Target sequence, a DUF6129 domain-containing protein from Methylococcaceae (possibly one domain of it): MALTTEAIEQIRGQLETEATAAQHLAALRQAFPGLSMTRCDASDIDTETPVLETARFNLYLLDAADHCAHVTADPSRATGLILAEKAKGAVK

Starting binder, a nanobody (VHH): EVQLVESGGGLVQPGRSLTLSCAASGFNILDYDMGWYRQAPGKQRELVAAINVLRTNYADSVKGRFTISRDNAKNSIYLQMNSLRPEDTALYYCAAYDLATEETYWGQGTQVTVSS

The two are predicted to dock like this:
Amino acid sequence: MALTTEAIEQIRGQLETEATAAQHLAALRQAFPGLSMTRCDASDIDTETPVLETARFNLYLLDAADHCAHVTADPSRATGLILAEKAKGAVK
Amino acid sequence: EVQLVESGGGLVQPGRSLTLSCAASGFNILDYDMGWYRQAPGKQRELVAAINVLRTNYADSVKGRFTISRDNAKNSIYLQMNSLRPEDTALYYCAAYDLATEETYWGQGTQVTVSS
């Protein structure tokens, strides 16, 4: 499964609306039912390169075709997406 | 329908090993945060090990002895338990956390008893 530029821009528009990470995840699963859709803490994925960055979120391509899941930069290898909410500055 | 079925529990001597399995149906385990919890009699249920899409984490009491793993093709997670101690005796539950609905689903549990 490959993501198109049009699909990435659709996702950007969705992520810029006002909603929680969980609400965005639910909407993305409905919009792209052929892709796995999950999220993780930013600290688990902050060394990886996102395919899309918005003010509140980074989006990553997931390759889980083999038994090990990993982040990929290649849209043609993507079997899913990972949403990560950016950490707000530490205040406490 | 979301279902989690645990297996692999039993009675073992201290120092021995046991492997628990959790087969999931009705959902893709890659979409959920998966984990193993345990509950000993008279105690609250506690996290043992968790696996998200990229990372694992463990309770301090089991680090170095237990390993959680995932087999995407079988839609299953496992818990390899080495160097078992009597304190590990508990009912072990598989759990799935749906990151979109924020609900937790539980299996029925499998008993692990570590005794001489």
């Amino acid at each position: 499964m490959a993501l198109t530029t049009e699909a990435i821009e659709q996702i950007r528009g969705q992520l810029e609306t006002e909603a929680t990470a969980a609400q965005h995840l639910a909407a993305l699963r409905q919009a792209f039912p052929g892709l796995s859709m999950t999220r993780c803490d930013a600290s688990d994925i902050d060394t990886e390169t996102p395919v899309l960055e918005t003010a509140r979120f980074n989006l990553y391509l997931l390759d889980a075709a083999d038994h090990c899941a990993h982040v990929t930069a290649d849209p043609s290898r993507a079997t899913g997406l990972i949403l990560a909410e950016k950490a707000k500055g530490a205040v406490k | 329908e979301v279902q989690l079925v645990e297996s692999g529990g039993g009675l073992v001597q201290p120092g021995r090993s046991l492997t628990l399995s959790c087969a999931a149906s009705g959902f893709n385990i890659l979409d959920y945060d998966m984990g193993w919890y345990r509950q000993a009699p008279g105690k609250q249920r506690e996290l043992v090990a968790a696996i998200n899409v990229l990372r694992t984490n463990y309770a301090d009491s089991v680090k170095g002895r237990f390993t959680i793993s995932r087999d995407n093709a079988k839609n299953s997670i496992y818990l390899q338990m080495n160097s078992l101690r009597p304190e590990d005796t508990a009912l072990y539950y598989c759990a799935a956390y749906d990151l979109a609905t924020e609900e937790t689903y539980w299996g029925q549990g499998t008993q692990v008893t570590v005794s001489s």

The site centered on the target's strand residues Ser36 to Arg39, Leu62 and Ile82. Helices contributed Ala22, Leu25, Ala26, Arg29, Asp44 and Ile45, and loops added Cys40, Ala64, Ala65 and Ala69. Numbering is sequential along each chain and follows no antibody scheme. All structures and binding effects here were computed, and it would take experiments to confirm them. Each candidate was made from the best design so far, the parent sequence.

The first candidate carried A100V in CDR3, where the binder's Ala100 rested against the target's Leu25 and Ala26. Computationally, it bound less favorably than the parent sequence. Valine kept both contacts and reached the target's Arg29, but the binder's Glu102 came away from Ala22, and new contacts appeared around the target's Ala64. The branched side chain may have nudged the whole binder into a poorer fit.

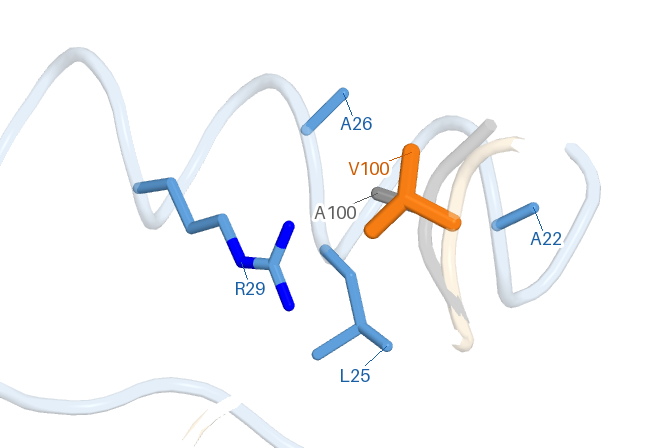
A100V beside target Ala22, Leu25, Ala26 and Arg29, with the old side chain in gray, the new one in orange and the target's residues in blue. Here and below, any dashes link polar atoms that lie close in one sampled model; some don't hold up in repeat predictions, and the text doesn't count them.

Next came L30W/Y32G/L54F/L99K. In CDR1, Leu30 only grazed the target's Thr38 and Ala64, and Tyr32 grazed Thr38. Leu54 in CDR2 lay against the target's Ile45, Val71 and Ile82, while Leu99 in CDR3 leaned on Arg39 and hydrogen-bonded to it through its own backbone. The combination was predicted to improve binding and became the parent sequence. Trp30 now covered the target's Leu62, Ala64 and Ala69, while Gly32 made almost no contact. Phe54 met Cys40, Asp44 and Ile45, and Lys99 added Thr38 to the existing Arg39 contacts. Elsewhere in the binder, Asp31 traded its backbone hydrogen bond to Arg29 for a salt bridge, framework Asn72 bonded to the backbone of Ala64, and Asn52 lost its bond to Asp44. Burying a nonpolar patch under tryptophan plausibly helped, but this candidate could not assign credit among the four mutations.

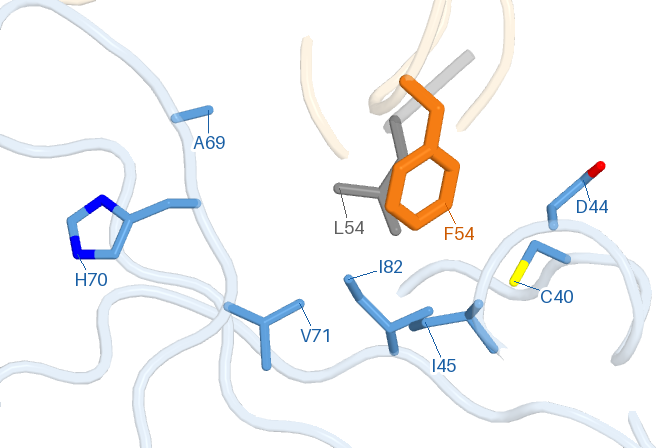
L54F, with target Cys40, Asp44, Ile45, Val71 and Ile82.

A100Q put a long polar side chain in place of the methyl group that touched the target's Leu25 and Ala26. With it present, the binder's modelled hold loosened greatly, and no reliable bound arrangement emerged. That left no contacts to interpret, though together with the valine result it suggested little spare room against this helix.

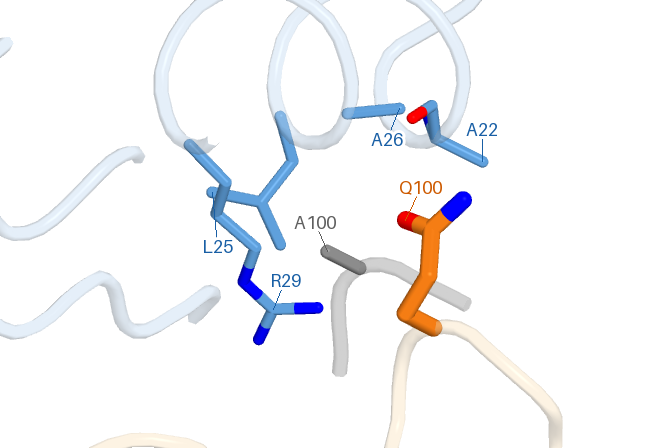
A100Q, with target Ala22, Leu25, Ala26 and Arg29.

D31E lengthened the binder's Asp31, which lay against the target's Arg29, formed a salt bridge with it and hydrogen-bonded to the backbone of Met37. For this binder, the mutation was predicted to hinder binding severely. Yet glutamate kept those interactions, added a backbone hydrogen bond to Arg29 and pressed against Ser36 and Met37. The contacts did not explain the loss, although fitting a longer, more flexible side chain to the same partners may have carried a cost.

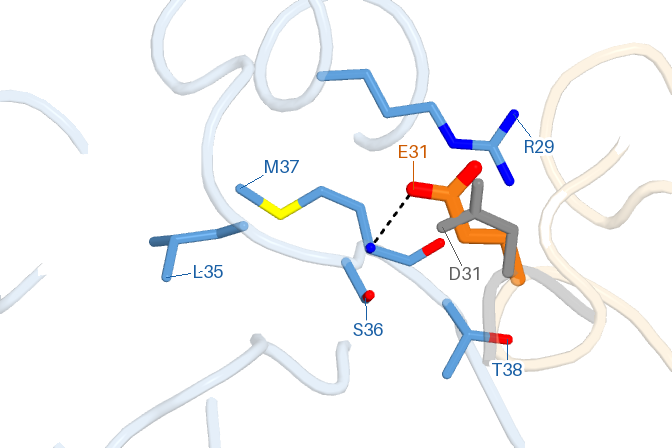
D31E, with target Arg29 and Leu35 to Thr38.

W30L/D31S/F54L/K99L restored three starting leucines and put serine at position 31. It replaced Trp30 on the target's Leu62, Ala64 and Ala69, Asp31 on Arg29 and Met37, Phe54 on Cys40, Asp44 and Ile45, and Lys99 on Thr38 and Arg39. In the calculation, this candidate bound less well than the parent sequence. Leu30 scarcely reached the target, and Ser31 made only a backbone hydrogen bond to Arg29. Leu54 lay on Ile45 and Ile82, and Leu99 retained Arg39. Losing the tryptophan contacts and the salt bridge was a likely cause, though the individual effects could not be separated.

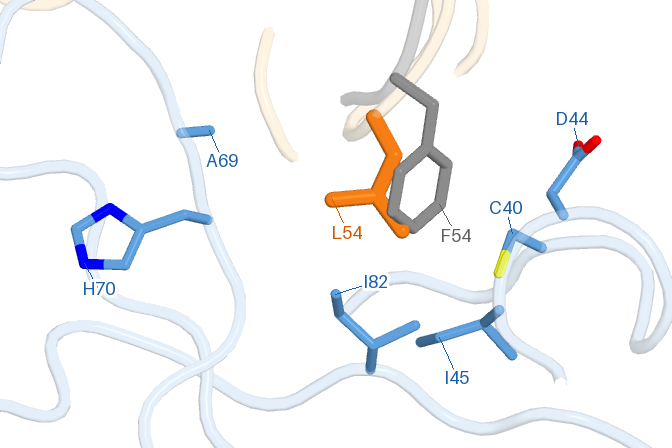
F54L, with target Cys40, Asp44, Ile45 and Ile82.

K99T changed the CDR3 lysine that lay along the target's Thr38 and Arg39, its backbone bonded to the latter. The mutation was expected to weaken binding. Threonine nevertheless added hydrogen bonds to Thr38 and the backbone of Arg39, while the binder's neighboring Ala100 lost touch with Ala26. Interface hydrogen bonds replace bonds to water, so these may have gained too little to offset the lost packing.

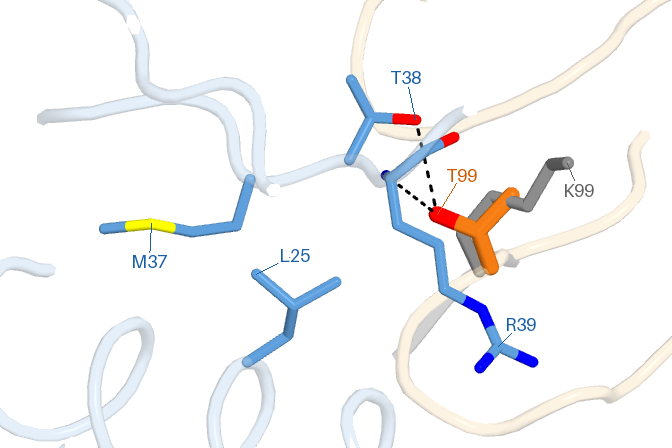
K99T, with target Leu25, Met37, Thr38 and Arg39.

D31L exchanged the aspartate that engaged the target's Arg29 and the Met37 backbone for a nonpolar residue of similar shape. The predicted grip on the target slackened sharply, and the binder could not be placed with confidence. Leucine's side chain can form neither a salt bridge nor a hydrogen bond, so it probably crowded these polar groups without satisfying them.

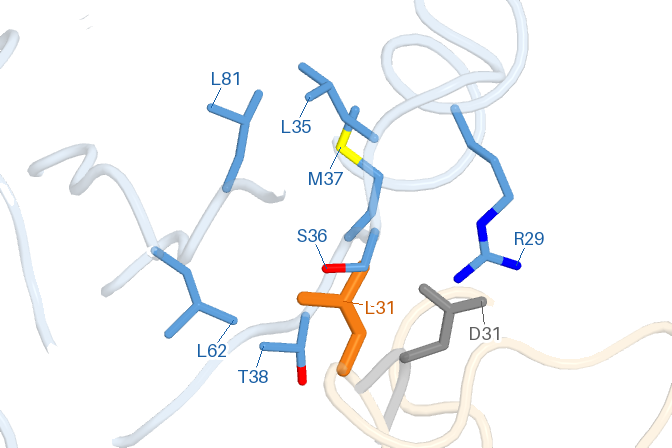
D31L laid onto the parent sequence's pose, with target Arg29, Leu35 to Thr38, Leu62 and Leu81.

V53F enlarged a CDR2 valine that, in this parent sequence, only brushed the target's Thr38, Leu62 and Ile82. It was computed to be roughly neutral for binding and was not carried forward. The ring made contact with the target's Leu62, Ala69, His70, Val71 and Ile82, while the binder's Asp31 stopped packing against Arg29. There was apparently room for an aromatic residue here, but filling it brought no clear benefit.

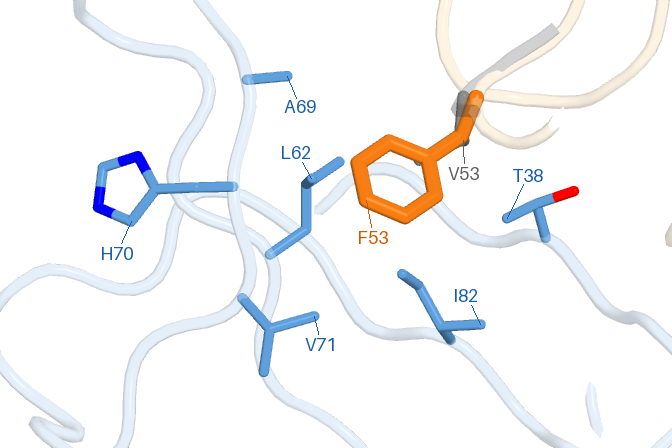
V53F, with target Thr38, Leu62, Ala69, His70, Val71 and Ile82.

D31W placed an indole where the binder's carboxylate had met the target's Arg29 and the Met37 backbone. Computationally, this candidate bound far less favorably than the parent sequence, and it yielded no trustworthy model of the complex. As with leucine, the likely trouble was nonpolar bulk in a polar position.

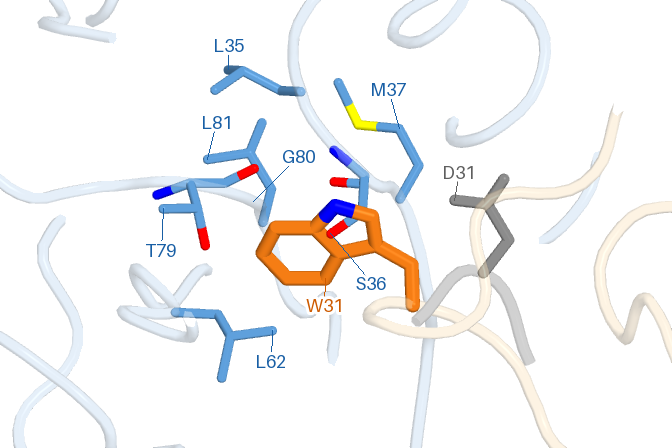
D31W laid onto the parent sequence's pose, with target Leu35 to Met37, Leu62 and Thr79 to Leu81.

G32Y returned the starting tyrosine to CDR1, where Gly32 had only a glancing contact with the target's Thr38. The reversal was predicted to weaken binding greatly, and no dependable binding mode was found. This isolated one of the four earlier mutations and showed that glycine mattered in the new background. Since neither residue had made much contact, glycine may have allowed a loop shape, or left space, that the other mutations such as Trp30 required.

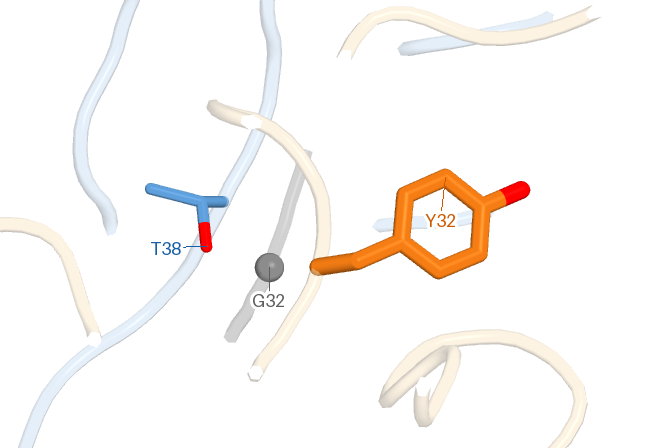
G32Y, with target Thr38.

A100T introduced a branched, hydroxyl-bearing side chain at the alanine facing the target's Leu25 and Ala26. With threonine there, the binder's computed hold loosened. It kept both contacts and also touched and hydrogen-bonded to the target's Arg29, but the binder's Asp31 lost its packing on that arginine. All three larger residues had now fared worse than alanine, which pointed to size more than polarity.

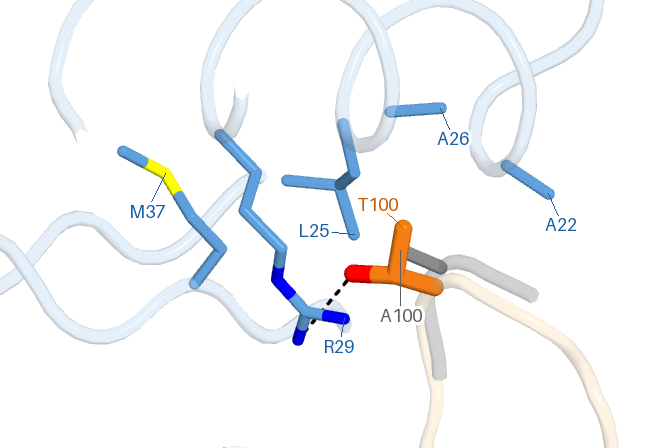
A100T, with target Ala22, Leu25, Ala26, Arg29 and Met37.

K99D reversed the charge of the lysine lying against the target's Thr38 and Arg39. For this binder, it was predicted to help binding, and the candidate became the parent sequence. Asp99 packed against both residues and hydrogen-bonded to Thr38 and the Arg39 backbone, although the binder's Glu102 lost its salt bridge to Arg39 and Asp31 its packing on Arg29. Threonine had made similar hydrogen bonds without benefit, so the difference may have been a negative charge near the target's arginines, even though Asp99 formed no salt bridge itself.

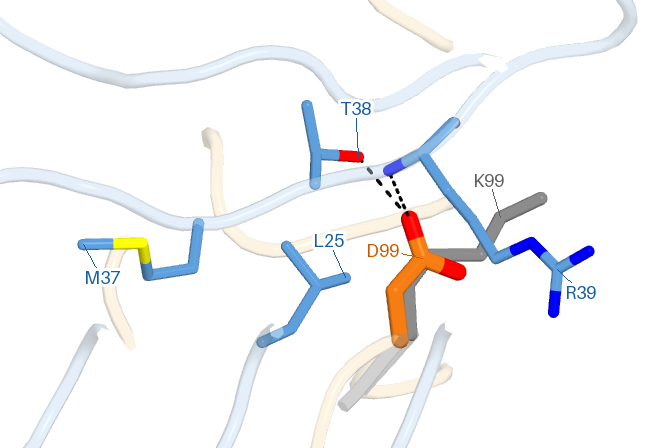
K99D, with target Leu25, Met37, Thr38 and Arg39.

D31I replaced an aspartate that now touched the target's Ser36 while keeping its salt bridge to Arg29 and its bond to the Met37 backbone. In the calculation, the candidate bound much less well than the parent sequence and had no convincing position on the target. Isoleucine presumably shared the problem of leucine and tryptophan, adding bulk with no way to replace the polar interactions.

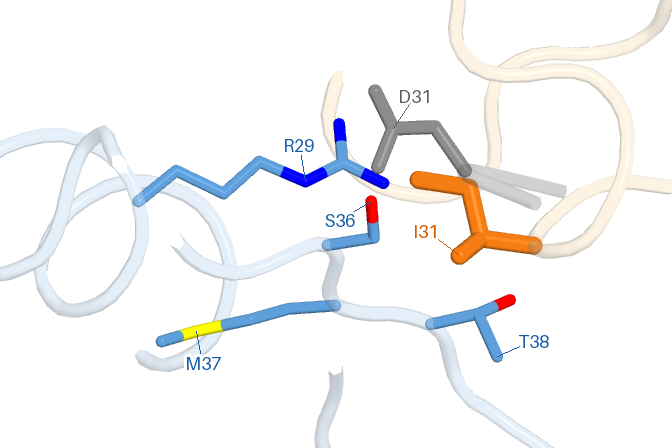
D31I, with target Arg29, Ser36, Met37 and Thr38.

F54V trimmed the CDR2 phenylalanine, which in this parent sequence lay against the target's Cys40, Ile45, Val71 and Ile82. The mutation was expected to improve binding and was carried forward. Valine sat on Cys40, Asp44 and Ile45, giving up Val71 and Ile82, while the binder's Val53 picked up Ile82 and Asp31 regained its packing on Arg29. A compact nonpolar residue may have let the surrounding loops settle more closely.

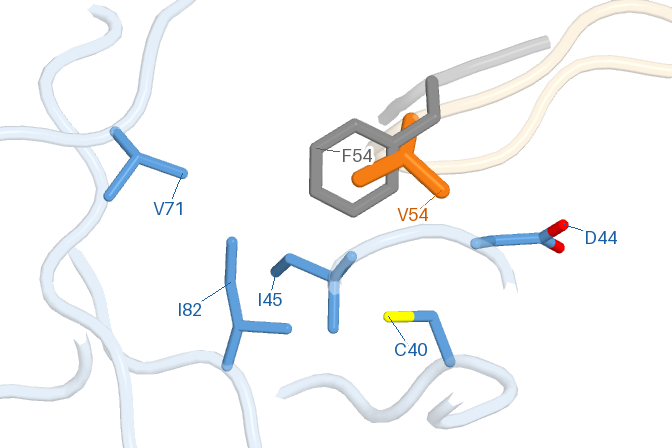
F54V, with target Cys40, Asp44, Ile45, Val71 and Ile82.

V54H put an imidazole in place of that valine on the target's Cys40, Asp44 and Ile45. With histidine present, the modelled hold loosened greatly. It still touched Cys40 and Asp44 and bonded to the Asp44 backbone, but it lost Ile45, and the binder's Asp31 and Arg55 lost packing contacts too. Leucine, phenylalanine and valine had all reached Ile45, so a polar bond was probably a poor trade for that hydrophobic contact.

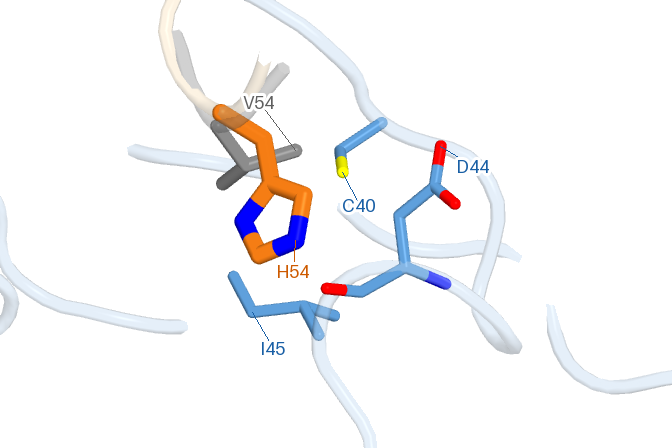
V54H, with target Cys40, Asp44 and Ile45.

D31G removed the binder side chain that lay against the target's Arg29 and Ser36, paired with the arginine's charge and bonded to the Met37 backbone. It was predicted to hinder binding, and the parent sequence stayed. Glycine only skimmed Arg29, Met37 and Thr38. The setback was milder than those from the larger replacements, perhaps because glycine gave up the interactions without forcing anything else into the space.

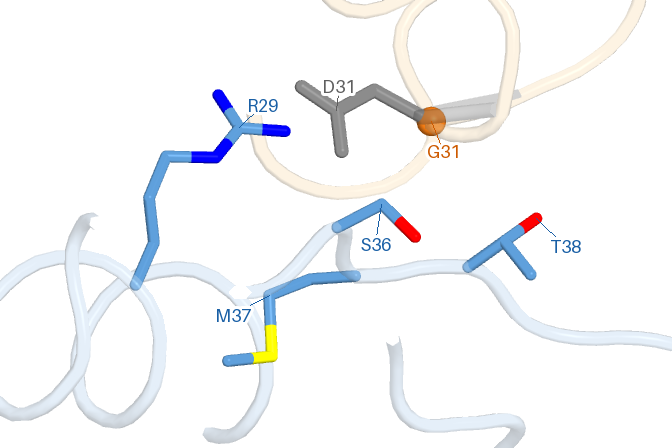
D31G, with target Arg29, Ser36, Met37 and Thr38.

The best design overall was the F54V candidate, carrying L30W/Y32G/L54V/L99D relative to the start: EVQLVESGGGLVQPGRSLTLSCAASGFNIWDGDMGWYRQAPGKQRELVAAINVVRTNYADSVKGRFTISRDNAKNSIYLQMNSLRPEDTALYYCAAYDDATEETYWGQGTQVTVSS

It was predicted to bind far better than the starting nanobody, and its interface was modelled with confidence.

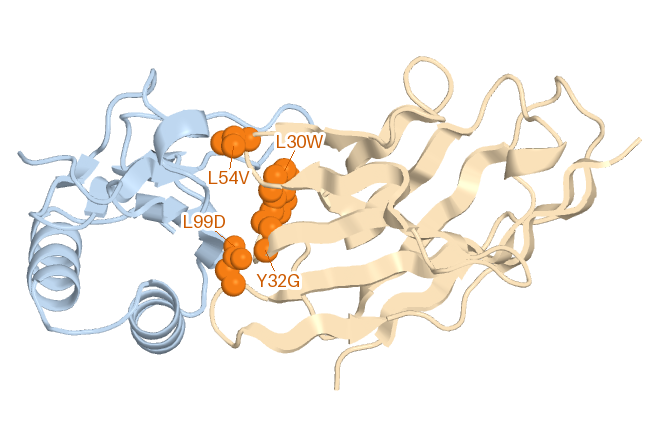
The whole final complex, with the target in pale blue, the binder in pale orange and the side chains that differ from the start as orange spheres.

Taken together, the predictions favored short acidic side chains along the target's Ser36 to Arg39 strand, with nonpolar contacts around them. The clearest preference was for Asp31 in the binder, paired with the target's Arg29 and the Met37 backbone, where even glutamate was a poor substitute. At binder position 99, facing Thr38 and Arg39, aspartate was preferred to lysine, and lysine to threonine. Salt bridges from the binder's Asp98 to Arg29 and Arg55 to Asp44 also featured in the final interface, though neither position was varied.

In CDR1, the favored designs laid Trp30 over the target's Leu62, Ala64 and Ala69, a mutation never tested alone, and relied on Gly32 nearby. In CDR2, the predictions favored a compact hydrophobic residue at position 54 against Ile45 and accepted either valine or phenylalanine at 53. In CDR3, they favored alanine at 100 against Leu25 and Ala26. They argued against replacing Asp31, restoring Tyr32, putting histidine at 54 or enlarging Ala100, and against assuming that extra contacts alone would make a better binder.